The target is a MerR family DNA-binding transcriptional regulator from Bacillaceae.

Target sequence: MRIGEFIQVVHSTKDTVRHYEELGLIVPKRDSSYRSYQQKDVQDFQAIKEMQSLGLTLKEVQTFFEMKRTNGCGSDQLLQGVKLKLEKKRLEIQEQEKELKNKRLQVEGLISSLDRL

Starting nanobody, numbered sequentially along the chain: QVQLQESGGGLVQTGGSLRLSCKASGRTEGIFSNAWSRQAPGKQREFVASIMVFNGDTYYSGSVKGRFTVSRDNAKETVYLQMNDLKPEDSAVYYCAATAFVASGGGFEFETYWGRGTQVTVSS

Backbone model:
Amino acid sequence: MRIGEFIQVVHSTKDTVRHYEELGLIVPKRDSSYRSYQQKDVQDFQAIKEMQSLGLTLKEVQTFFEMKRTNGCGSDQLLQGVKLKLEKKRLEIQEQEKELKNKRLQVEGLISSLDRL
Amino acid sequence: QVQLQESGGGLVQTGGSLRLSCKASGRTEGIFSNAWSRQAPGKQREFVASIMVFNGDTYYSGSVKGRFTVSRDNAKETVYLQMNDLKPEDSAVYYCAATAFVASGGGFEFETYWGRGTQVTVSS
Repeated sequence: MRIGEFIQVVHSTKDTVRHYEELGLIVPKRDSSYRSYQQKDVQDFQAIKEMQSLGLTLKEVQTFFEMKRTNGCGSDQLLQGVKLKLEKKRLEIQEQEKELKNKRLQVEGLISSLDRL
Repeated sequence: QVQLQESGGGLVQTGGSLRLSCKASGRTEGIFSNAWSRQAPGKQREFVASIMVFNGDTYYSGSVKGRFTVSRDNAKETVYLQMNDLKPEDSAVYYCAATAFVASGGGFEFETYWGRGTQVTVSS
């Protein structure tokens, strides 16, 4: 697919996609005179967004893609920083699970109270 | 490490419907995205639809948007593709994919796993 369809599929913008290309995070195939975006490019875009939603910076996302290209060779300091951010995100998610459970129990209690009317 | 098995393919008339299923097994805990692609004879494999596991966001190619619906049952680790208003140009082998974060020796990477495919044939 060409850039116009790709940005609609991934719900993004041309500027964002081109920025990811400049950073080497998206590497579309060349089909004669234009860039051809394929399933791999959708998957790479999704990986970038998933990592950012977990609290990683774009530089840290580049670290993962560079390790993939270099068969695991990367900066130990960047990897430790990524690990610490993922641990923090895990703790935040655990707290949200606890809050949601408590809200669910409150709703269930209200439903039970109404059933007694 | 992830095995994928598609089912639900077959022969259907133009305007008909099919529902494809894809069950994931093995080490599935790192999967963050599921997808469907298809390949017709003499053509390259093309993206059809995708769903993100955690937030449920769905992505569709322009050729199937409005006709196909991707969904996931997280408890069963199964992805579905509901295909409505089928056309002869939808005839292809449909492949299921899963993309997962994979821990390796010194870090993390991500891998895409593919199923064997299921044939969908839409007759005129």

All structures and outcomes here are computed predictions of the interface, untested by experiment.

## Mutant 1: position 101

Predicted binding after F101→Y remained comparable, so the starting design stayed the running best. In CDR3, F101 had rested against the target's E50 and M51. Tyrosine kept both contacts, reached target F64 and hydrogen-bonded to E50, while the binder's T99 gained a hydrogen bond to target Q43. The new bonds may only have repaid the cost of taking polar groups out of water.

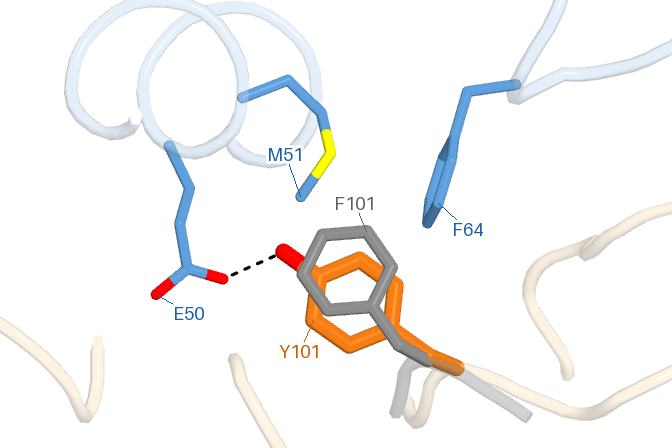
F101→Y, with the old side chain in gray, the new one in orange, and target E50, M51 and F64 in blue. In every panel, a dashed line is a polar contact in that particular model; the discussion ignores those that don't recur across predictions.

## Mutant 2: position 110

F110→L appeared beneficial to modelled binding and was carried forward. This CDR3 phenylalanine had sat against target A47, M51 and F65, and leucine kept A47 and F65. Elsewhere, the binder's F101 reached target A47, and its T99 packed against and hydrogen-bonded to target Q43. A smaller hydrophobic residue may have let the loop settle more comfortably.

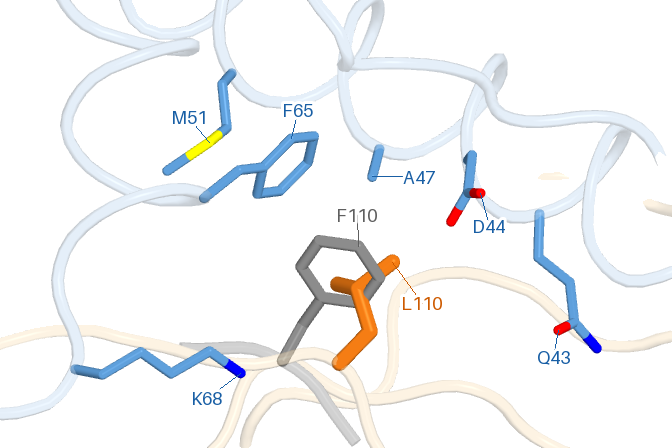
F110→L among target Q43, D44, A47, M51, F65 and K68.

## Mutant 3: positions 52, 55 and 108

The prediction for M52→G, N55→T and F108→L suggested better binding, making this the running best. In CDR2, M52 had lain across target Q46 and E50, which glycine only grazed. T55, unlike the asparagine before it, engaged E50 through packing and both backbone and side-chain hydrogen bonds, and the binder's V53 and F54 added backbone bonds to E50. In CDR1, F32 left target Q46, and S33 traded its hydrogen bond to Q46 for packing. In CDR3, L108 retained the contact with target F64.

Removing the methionine plausibly let CDR2 close around the glutamate, although no mutation was isolated.

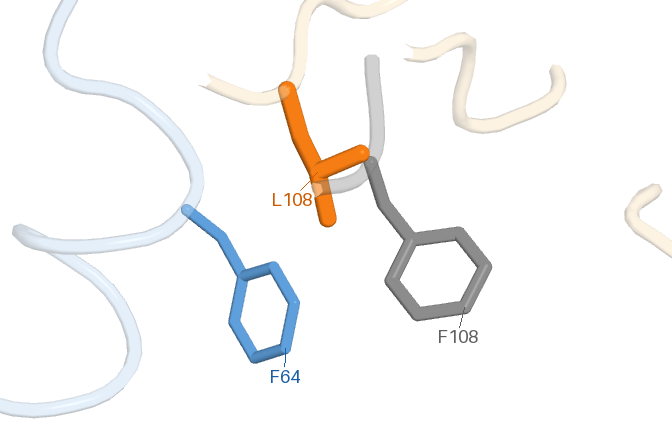
F108→L beside target F64.

## Mutant 4: positions 33, 50, 54 and 106

After S33→A, S50→D, F54→L and G106→V, predicted binding deteriorated sharply, and the set was dropped. A33 largely lost the serine's packing against target Q46. D50 kept a hydrogen bond to Q46 and met target V42, L54 preserved the phenylalanine's contacts, and V106 merely brushed the target. Placing a carboxylate against the hydrophobic V42 could have been costly, but the contacts did not clearly explain so large a loss.

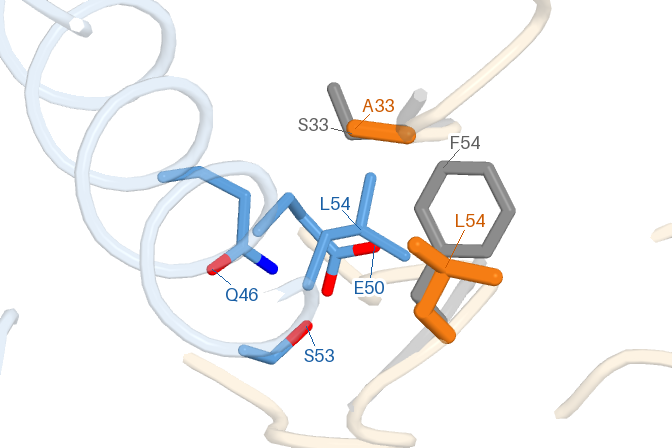
F54→L and S33→A with target Q46, E50, S53 and L54.

## Mutant 5: position 109

E109→S appeared inconsequential for computed binding and was not retained. The CDR3 glutamate had no stable partner, and serine only skimmed target K68, as befits a peripheral position. The binder's L110 lost contact with target A47 at no evident cost.

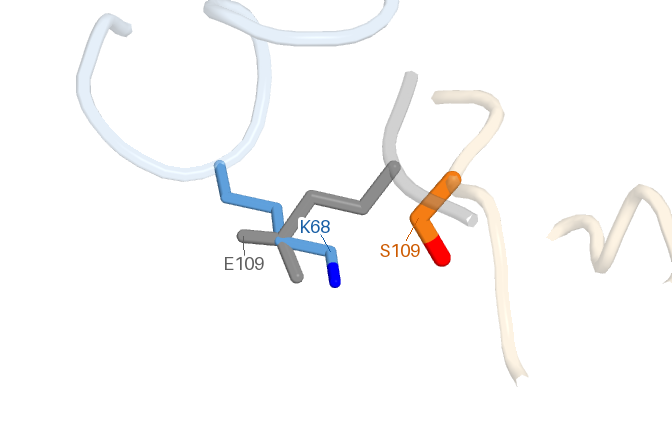
E109→S near target K68, with the old binder laid onto the new pose.

## Mutant 6: positions 52, 59 and 101

Modelling G52→Y, Y59→F and F101→H suggested far poorer binding, and the running best stood. The mutant could not be placed reliably, so there were no new contacts to read. Previously, G52 had sat close to target Q46 and E50, Y59 in CDR2 had covered target V9, V10, H11, F45 and Q46, and F101 had touched target M51. A tyrosine at 52 may have crowded CDR2, though either other mutation could also have hurt.

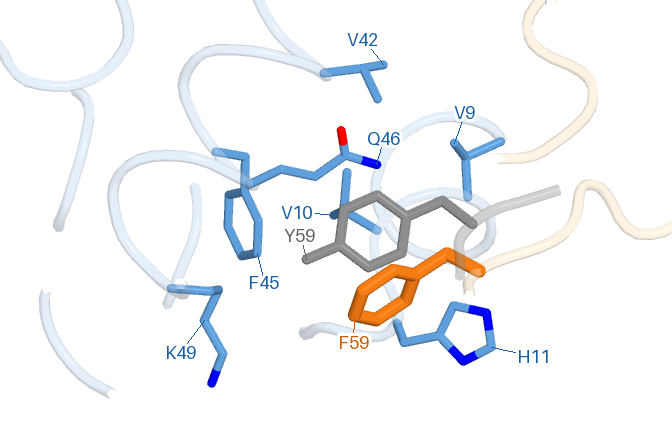
Y59→F with target V9, V10, H11, V42, F45, Q46 and K49.

## Mutant 7: positions 29, 57 and 102

Expected binding after E29→G, D57→E and V102→Y stayed much the same, leaving the running best in place. Positions 29 in CDR1 and 102 in CDR3 made no lasting contact before or after. In CDR2, the longer E57 kept the backbone bond to target Q46 and added a hydrogen bond to target H11. Framework F47 also gained a backbone bond to target Q39, with no net benefit.

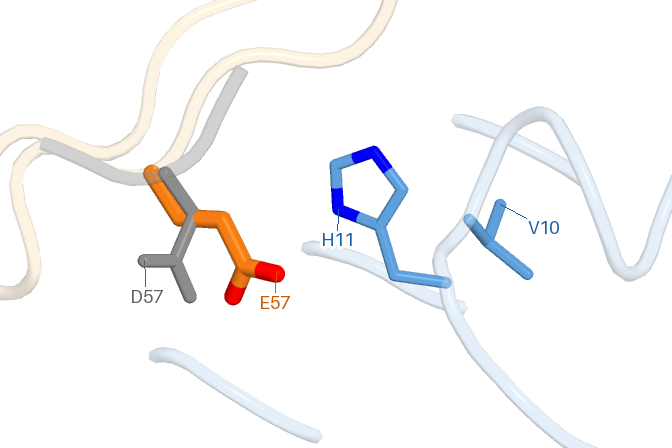
D57→E beside target V10 and H11.

## Mutant 8: position 112

T112→D seemed to make no difference to predicted binding and was set aside. The CDR3 threonine had hydrogen-bonded to target Q43, which aspartate scarcely reached, and the binder's L110 slipped off target A47. That hydrogen bond was apparently dispensable.

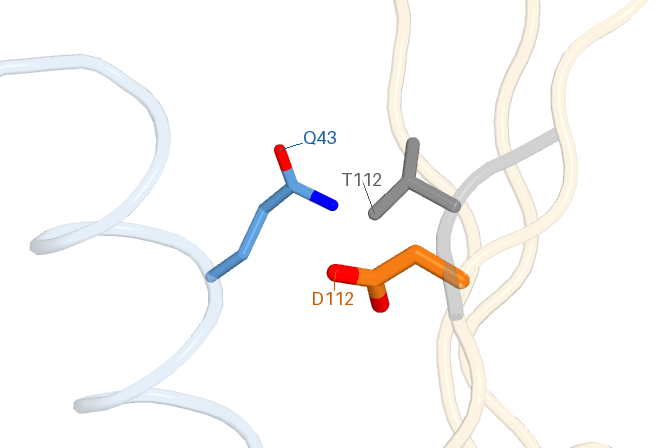
T112→D beside target Q43.

## Mutant 9: positions 33, 52 and 105

The calculation for S33→A, G52→E and G105→I pointed to much poorer binding, and none was kept. No trustworthy pose emerged. In the running best, S33 packed against target Q46, while G105 in CDR3 lightly touched target M67 and N71. Glutamate at 52 would have brought bulk and like charge next to target E50, a plausible cause. However, S33→A had now featured in two large losses and could not be cleared.

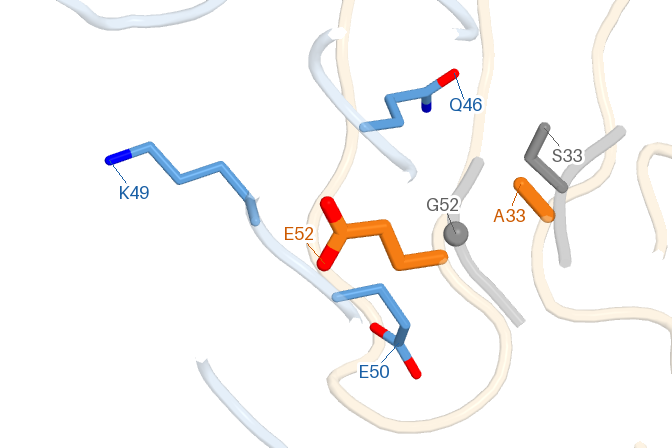
G52→E and S33→A with target Q46, K49 and E50.

## Mutant 10: positions 54, 58, 105 and 107

Modelled binding after F54→N, T58→A, G105→M and G107→L remained comparable, so nothing was carried forward. N54 gave up the ring's packing against target E50 and L54, but kept the backbone bond to E50 and hydrogen-bonded to target S53. A58 still grazed target H11, M105 found no steady partner, and L107 met target N71. At binder position 54, the backbone may have mattered more than the ring.

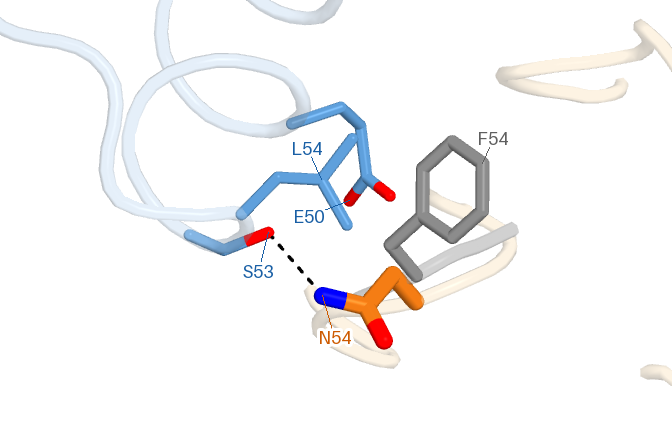
F54→N with target E50, S53 and L54.

## Mutant 11: position 99

T99→I appeared neutral for predicted binding and was not adopted. By now this CDR3 threonine made only glancing contact with target Q43. Isoleucine packed against it, but probably gained little from so polar a partner.

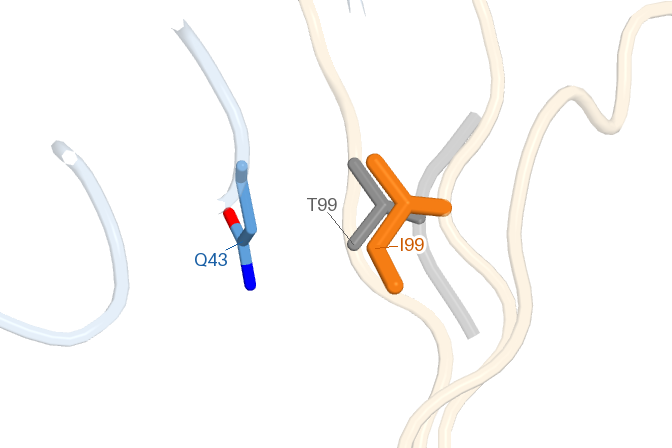
T99→I beside target Q43.

## Mutant 12: position 32

Modelling F32→L suggested unchanged binding, and the running best held. Leucine took over the CDR1 ring's packing against target E50. The binder's F47 gained a backbone bond to target Q39, while its F54 and L110 lost packing against target E50 and A47 respectively, perhaps an even trade.

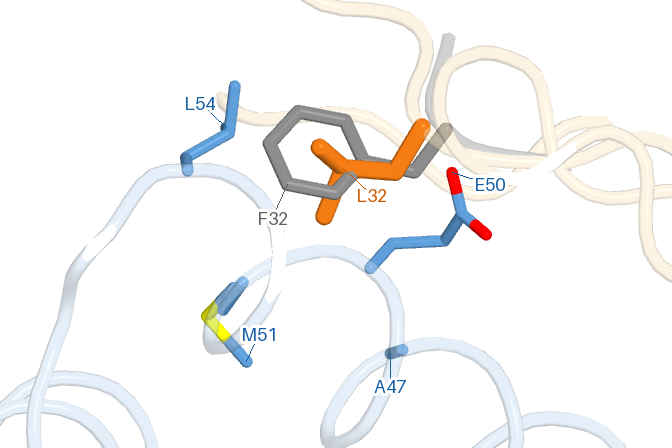
F32→L with target A47, E50, M51 and L54.

## Mutant 13: positions 32, 57, 109 and 112

With F32→L, D57→E, E109→S and T112→D together, predicted binding improved, giving a new running best. L32 now touched target M51 as well as E50, E57 again bonded to target H11, and S109 stayed peripheral. D112 exchanged the threonine's bond to target Q43 for a salt bridge with target K68, despite lying near the like-charged target D44. The binder's A35, F47 and Y59 gained contacts with target Q43, Q39 and V42 respectively.

Each mutation had been in a neutral mutant before. Small gains may have added up, or removing the charge at 109 may have helped D112 pair with K68.

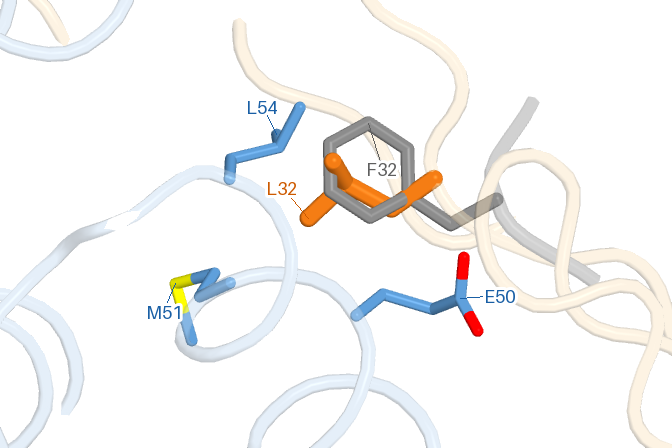
F32→L with target E50, M51 and L54.

## Mutant 14: position 99 again

On this background, T99→I appeared inconsequential for computed binding and was left out. Isoleucine firmed up the threonine's faint contacts with target Q43 and A47, while the binder's F47 lost its backbone bond to target Q39. Once more, extra packing here brought no evident reward.

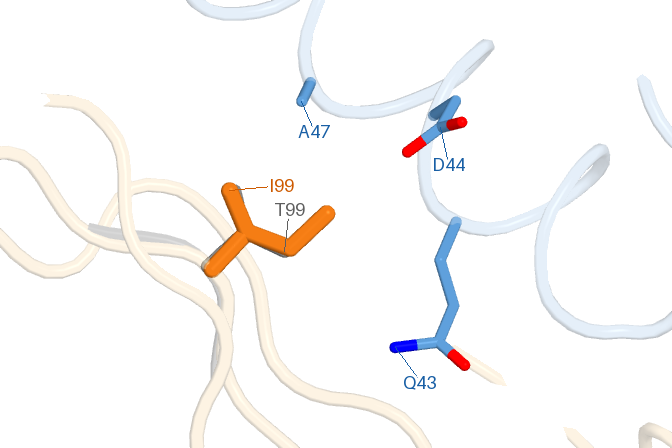
T99→I with target Q43, D44 and A47.

## Mutant 15: positions 50, 59, 106 and 112

The prediction for S50→T, Y59→G, G106→L and D112→G indicated far poorer binding, and the set was discarded. Glycine at 59 surrendered nearly all the tyrosine's broad packing. T50 touched target V42 but lost the bond to target Q46, G112 lost the salt bridge, and L106 remained marginal. The binder's E57 swapped its bonds to target H11 and Q46 for a salt bridge with target K49. The missing ring was the likeliest cause, though the mutations were not separated.

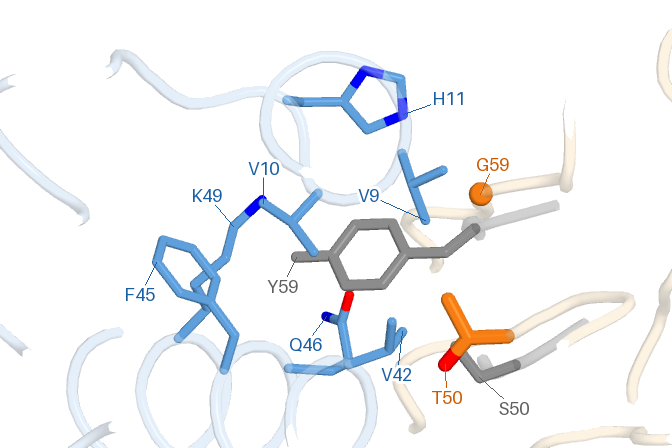
Y59→G and S50→T with target V9, V10, H11, V42, F45, Q46 and K49.

## What the target favors

Mutant 13 was the best overall, with far better predicted binding than the start. It carried F32→L, M52→G, N55→T, D57→E, F108→L, E109→S, F110→L and T112→D.

Final sequence: QVQLQESGGGLVQTGGSLRLSCKASGRTEGILSNAWSRQAPGKQREFVASIGVFTGETYYSGSVKGRFTVSRDNAKETVYLQMNDLKPEDSAVYYCAATAFVASGGGLSLEDYWGRGTQVTVSS

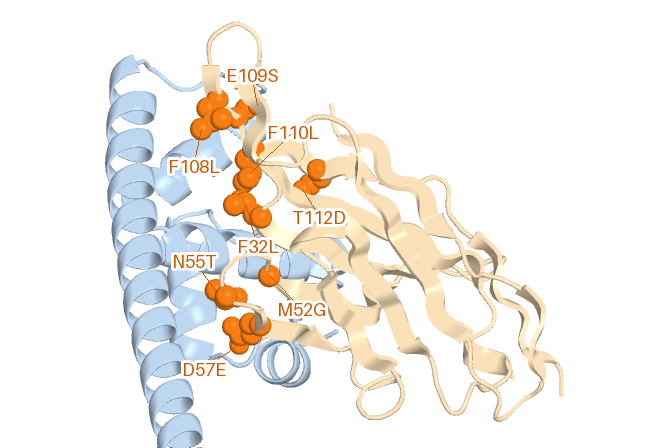
The final complex, with the target in pale blue, the binder in pale orange and side chains that differ from the start as orange spheres.

The predictions favored a CDR2 fitted closely around target Q46 and E50, with glycine at 52, backbone bonds from 53 to 55, and small hydroxyl side chains at 50 and 55. Beside these, the binder's aromatic Y59 covered the patch around target V9, V10 and F45, while framework F47 and W114 lay against target Q39. In CDR3, hydrophobic residues at 101, 108 and 110 met target M51, F64 and F65, with leucine preferred to phenylalanine at 110. The binder's E57 and D112, reaching target H11 and K68, were favored only in combination with L32 and S109.

Extra contacts at 99 or 101 offered little. The changes to avoid, each seen only alongside others, were bulk or charge at 52, loss of the ring at 59, and replacement of the serines at 33 and 50.